# Fitting a minibinder to a MarR-type protein

How does a small helical protein grip a surface where arginine and lysine lie among polar and hydrophobic side chains? It must accommodate their charges while fitting closely against their neighbors. Here that surface belongs to an HTH marR-type domain-containing protein from Leuconostoc.

Target sequence: MDKIEKLRYLTKAVDLEGEKQFAQLLSSEDITPTQNEVLKILDRYGSLSISEVGDLLICGSDNPSRVVQRLLLKNLIIKEKNGSDSRKTNLVLTELGKQTLNKTTIIENQFNHQIAQNFENTIAIDKLIDIFTKQISGSKTLQQISTREL

Starting binder: SRERERELEERFRRGRPSSADIREMLKLIVDFMGDGSQDEVVEKLERASREELERFERHLELFLEFGGDALGEDDENFLNFLESILEIVDRLLA

The binder's helix 2 lies against target R66, R70 and L73, and the following loop reaches target T32 and Q35. A later loop and helix 5 meet target S65, R66, Q69, K79 and T89. All structures and binding outcomes here are computed, not measured. Each step modifies the current lead, initially the starting binder.

## Step 1: L79K

This replacement scores far below the current lead. Binder L79, in helix 5, makes no lasting target contact, yet lysine leaves no reliably modelled complex. Contacts do not explain this; perhaps leucine supports the binder's fold.

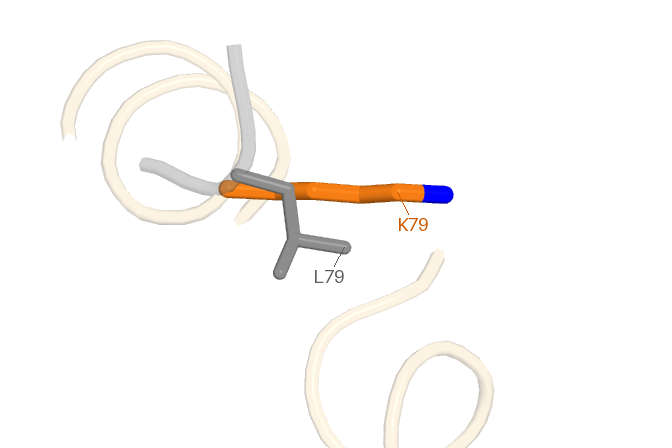
Binder L79K has no target residue near enough to draw; throughout the close-ups, old side chains are gray, new ones orange and target residues blue. Throughout, dashed lines are the polar contacts of just the one model drawn; the discussion ignores those that don't recur across predictions.

## Step 2: V30I

V30I is predicted to destabilize the complex greatly. The helix 2 valine rests against target R70, whereas the isoleucine variant has no convincing placement. Both are hydrophobic, so the extra carbon may simply not fit.

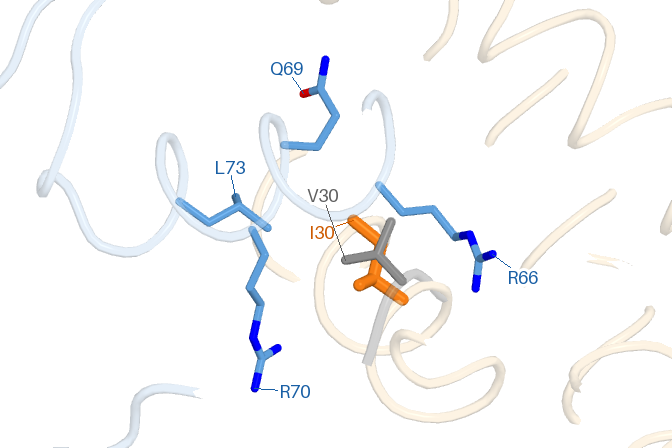
Binder V30I with target R66, Q69, R70 and L73.

## Step 3: F56Q

The variant scores about level with the current lead and is not kept. Neither phenylalanine nor glutamine at this helix 4 position maintains contact with the target.

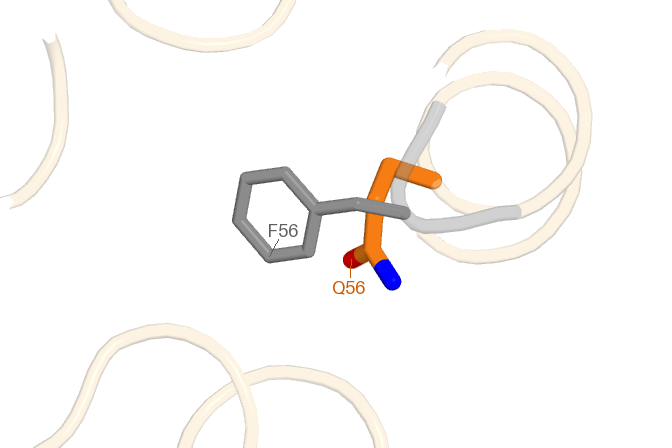
Binder F56Q, with no target residue close enough to show.

## Step 4: D75L

A much weaker binder is expected. Loop residue D75 hydrogen-bonds to target Q69 and forms a salt bridge with target K79. Leucine can do neither, which probably explains why the binding mode becomes uncertain.

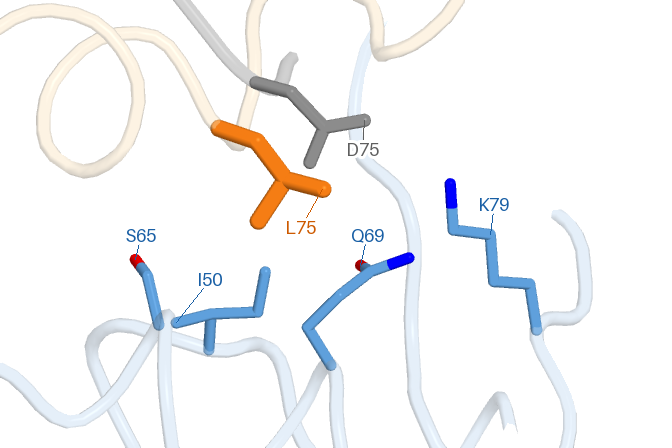
Binder D75L with target I50, S65, Q69 and K79.

## Step 5: R23F+D74H+D75Q

Together these score far below the current lead, with no dependable docking. Previously, R23 in helix 2 touched target L73, loop residue D74 hydrogen-bonded to target T89, and D75 paired with target K79. Losing both carboxylates may matter, but the effects cannot be separated.

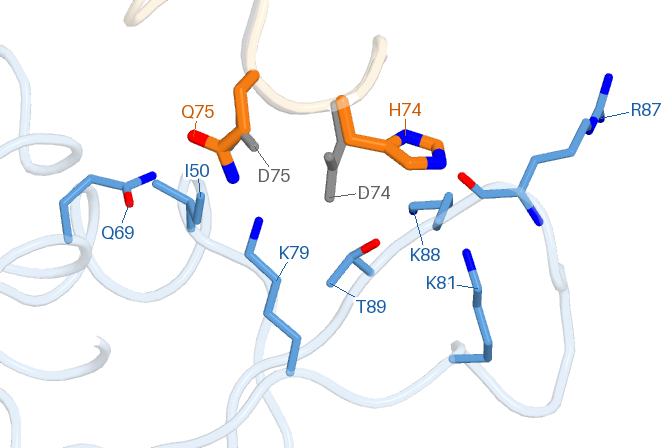
Binder D74H and D75Q, overlaid on the earlier pose, with target I50, Q69, K79, K81, R87, K88 and T89.

## Step 6: F81R

Arginine here is predicted to destabilize the complex severely. The helix 5 phenylalanine lies against target R66; its replacement yields no trustworthy arrangement. Repulsion between the arginines is a plausible cause.

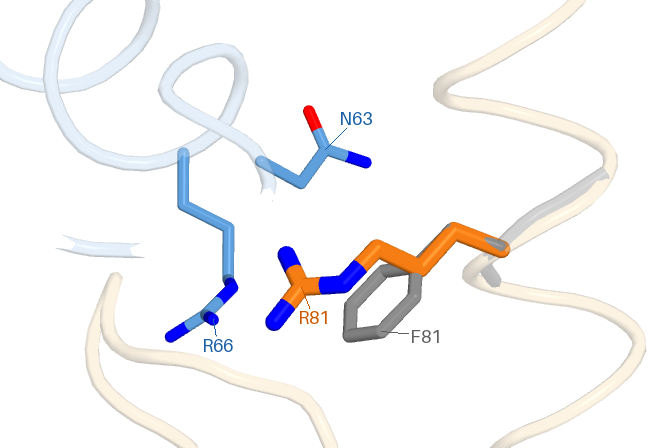
Binder F81R, overlaid on the earlier pose, with target N63 and R66.

## Step 7: K27N+G34K+F78L

This combination is expected to be a weaker binder, and its placement is uncertain. Binder K27 contacted target L73, the G34 backbone hydrogen-bonded to target R66, and F78 covered target S65, R66 and Q69. Smaller side chains may lose packing, or lysine may strain the glycine-rich loop.

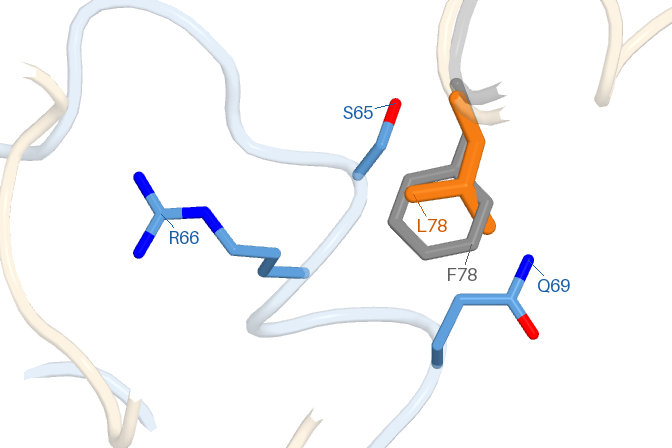
Binder F78L, overlaid on the earlier pose, with target S65, R66 and Q69.

## Step 8: D90R

D90R scores above the current lead and is carried forward. Neither side chain at this helix 5 position engages the target steadily, so contacts leave the gain unexplained. Reversing the charge might ease repulsion within the acidic binder.

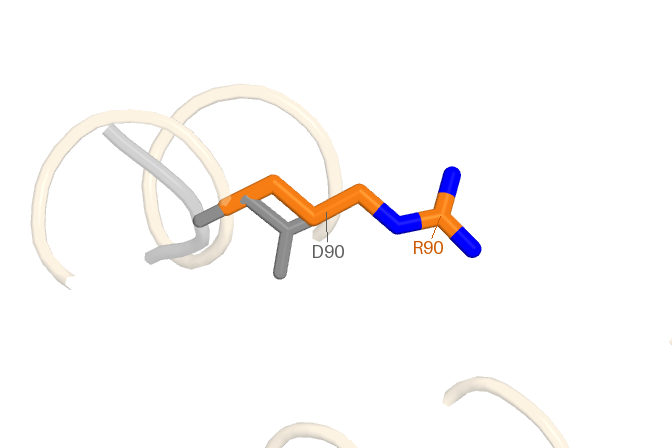
Binder D90R, with no target residue within drawing range.

## Step 9: G72D

This replacement is predicted to stabilize the complex and joins the current lead. The loop glycine had no persistent target contact. Aspartate forms a salt bridge with target K79, hydrogen-bonds to target T89, and touches target R87 and T89.

Binder D74 gives up its hydrogen bond to target T89 and meets target I50, while binder F78 leaves target S65. Added negative charge beside the lysine likely outweighs these losses.

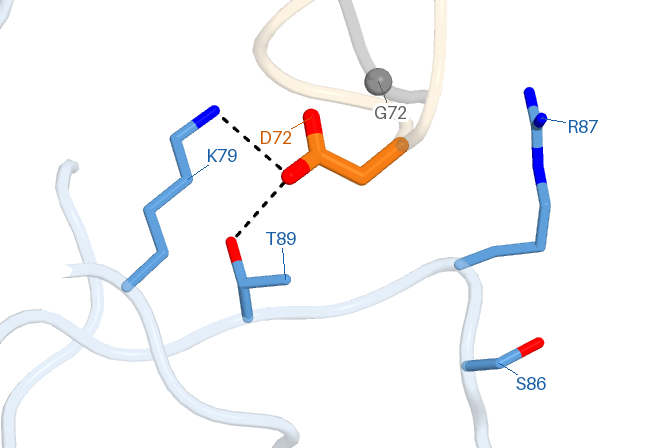
Binder G72D with target K79, S86, R87 and T89.

## Step 10: V30W+D72Q+D75E

The result scores far below the current lead and lacks a credible bound structure. Binder V30 rested on target R70, while D72 and D75 both paired with target K79. Tryptophan adds bulk, glutamine removes charge and glutamate extends its reach; any could be responsible.

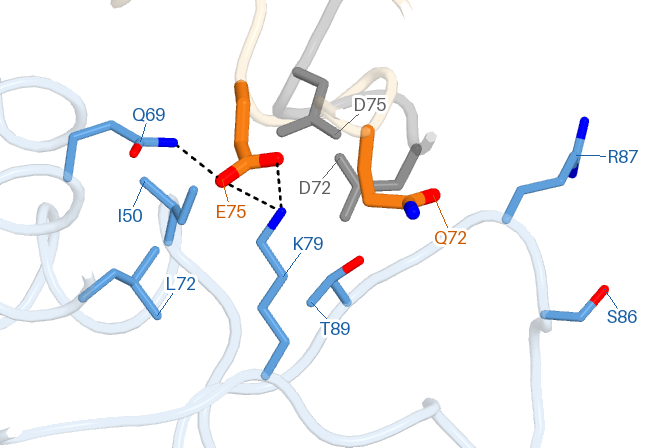
Binder D72Q and D75E with target I50, Q69, L72, K79, S86, R87 and T89.

## Step 11: A70G+L71F+E73R

These replacements are expected to make a much weaker binder. Binder position 70, in helix 4, stays clear of the target, and loop position 71 shifts from grazing target S86 and R87 to grazing Q69. Binder E73 shared a backbone hydrogen bond with target R87; arginine instead brings like charges together, a plausible penalty.

Binder D75 bonds to target Q69 and F78 regains target S65, but D72 loses packing against target T89.

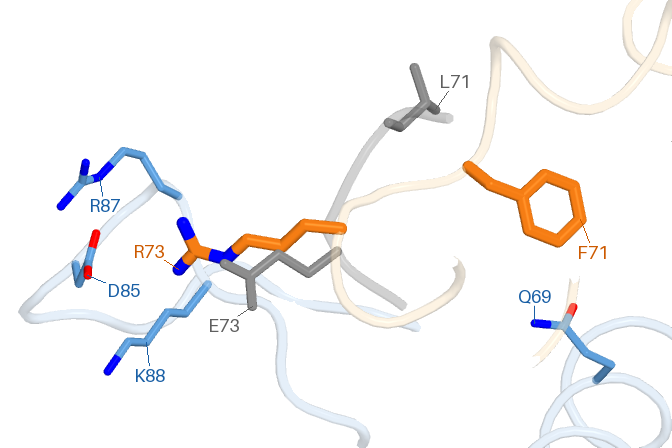
Binder L71F and E73R with target Q69, D85, R87 and K88.

## Step 12: D35N+D75Q+F81M

The trio is predicted to destabilize the complex sharply, leaving its geometry unresolved. Loop residue D35 hydrogen-bonded to target T32 and Q35 and paired with target R70. Binder D75 paired with target K79, and F81 contacted target R66. Neutral amides cannot form salt bridges, a likely cost, though methionine may contribute.

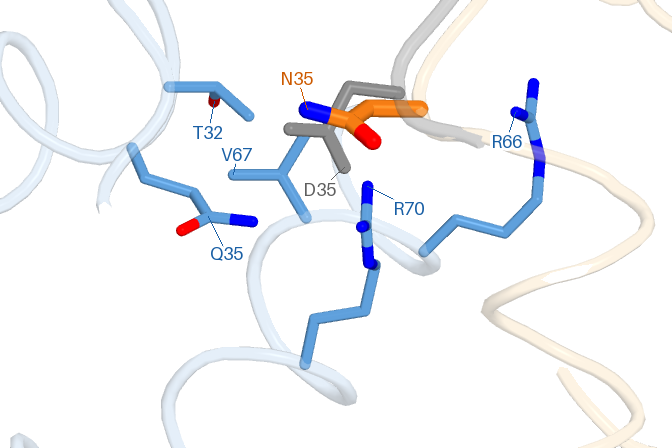
Binder D35N, overlaid on the earlier pose, with target T32, Q35, R66, V67 and R70.

## Step 13: F78D

Aspartate scores far below phenylalanine. The helix 5 ring lies across target R66 and Q69, and without it no reliable binding mode emerges. Even beside an arginine, this position seems to need a broad packing surface more than negative charge.

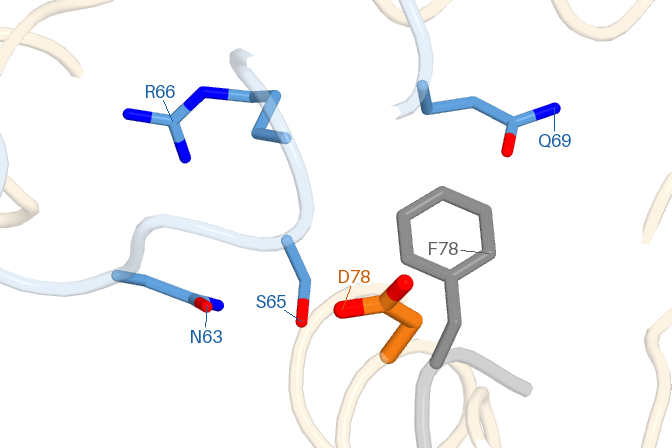
Binder F78D with target N63, S65, R66 and Q69.

## Step 14: M33S

Expected binding is much weaker. The helix 2 methionine presses against target R66, while serine offers a backbone hydrogen bond instead. Binder D74 also leaves target I50 and displaces D72 at target T89. The new bond apparently cannot compensate for methionine's packing.

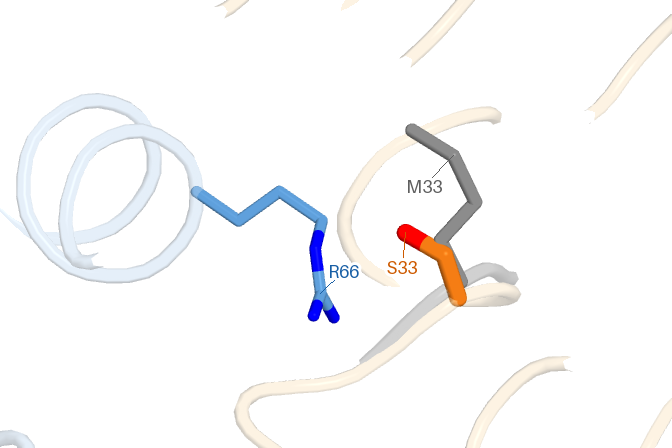
Binder M33S with target R66.

## Step 15: L45F+F66R+F81E

This set is expected to be a stronger binder and becomes the current lead. Binder positions 45 and 66, in helices 3 and 4, have no stable target contact before or after. F81E exchanges packing against target R66 for a salt bridge. Binder V30 now also touches that arginine, and D74 leaves target I50 to take over target T89 from D72.

Charge complementarity would fit both this result and F81R, but the glutamate's contribution is not isolated.

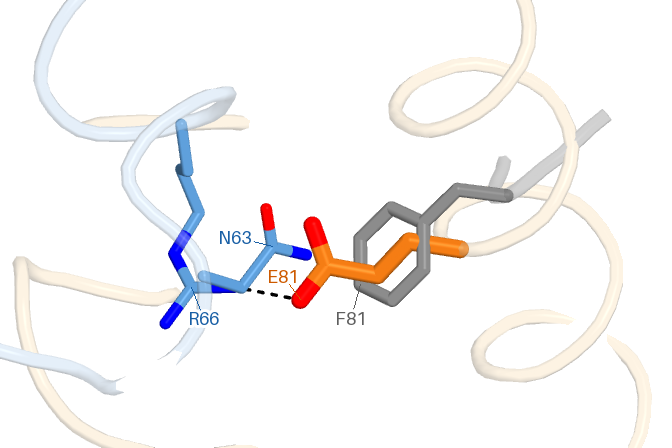
Binder F81E with target N63 and R66.

## Step 16: V30Q

Glutamine is predicted to destabilize the complex greatly, and the variant is dropped. Binder V30 nestles against target R66 and R70, whereas the longer, polar side chain gives no convincing pose. As with isoleucine and tryptophan, limited space may be the problem.

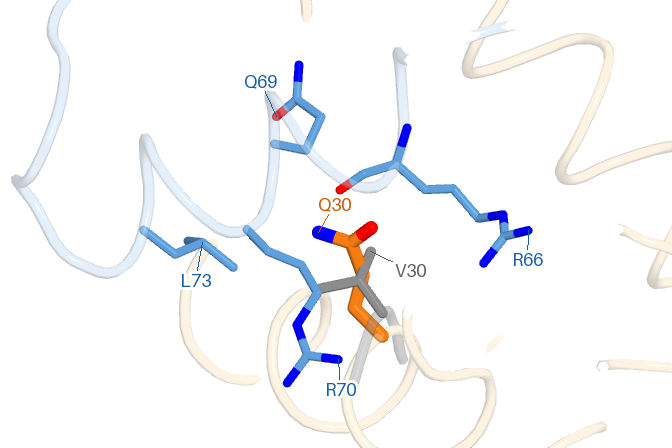
Binder V30Q with target R66, Q69, R70 and L73.

## What the target wants

The best design comes from step 15 and carries L45F+F66R+G72D+F81E+D90R. It scores far above the start, with a confidently predicted interface.

Final binder: SRERERELEERFRRGRPSSADIREMLKLIVDFMGDGSQDEVVEKFERASREELERFERHLELFLERGGDALDEDDENFLNELESILEIVRRLLA

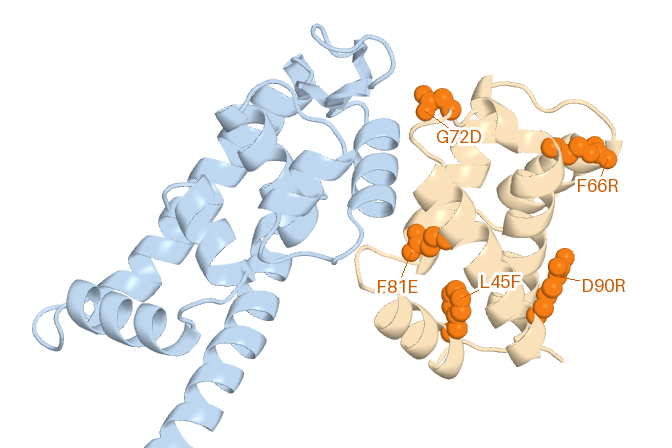
The final complex, with the target pale blue, the binder pale orange and side chains differing from the start as orange spheres.

The predictions favor carboxylates facing the target's positive charges: binder D31 and D35 at target R70, binder D72, D74 and D75 at target K79, and binder E81 at target R66. Some of these rest on modelled contacts or combined replacements alone.

They also favor fitted hydrophobic packing: a compact valine at binder position 30, methionine at 33 and an aromatic ring at 78, all against target R66. Binder R23 and L26 cover target L73, while the G34 and G36 backbones hydrogen-bond to target R66.

The computed outcomes argue against enlarging binder V30, shrinking M33 or F78, neutralizing the loop aspartates, or placing positive charge opposite target R66 and possibly R87. Positions away from the interface matter too, with leucine preferred over lysine at binder position 79 and arginine over aspartate at 90.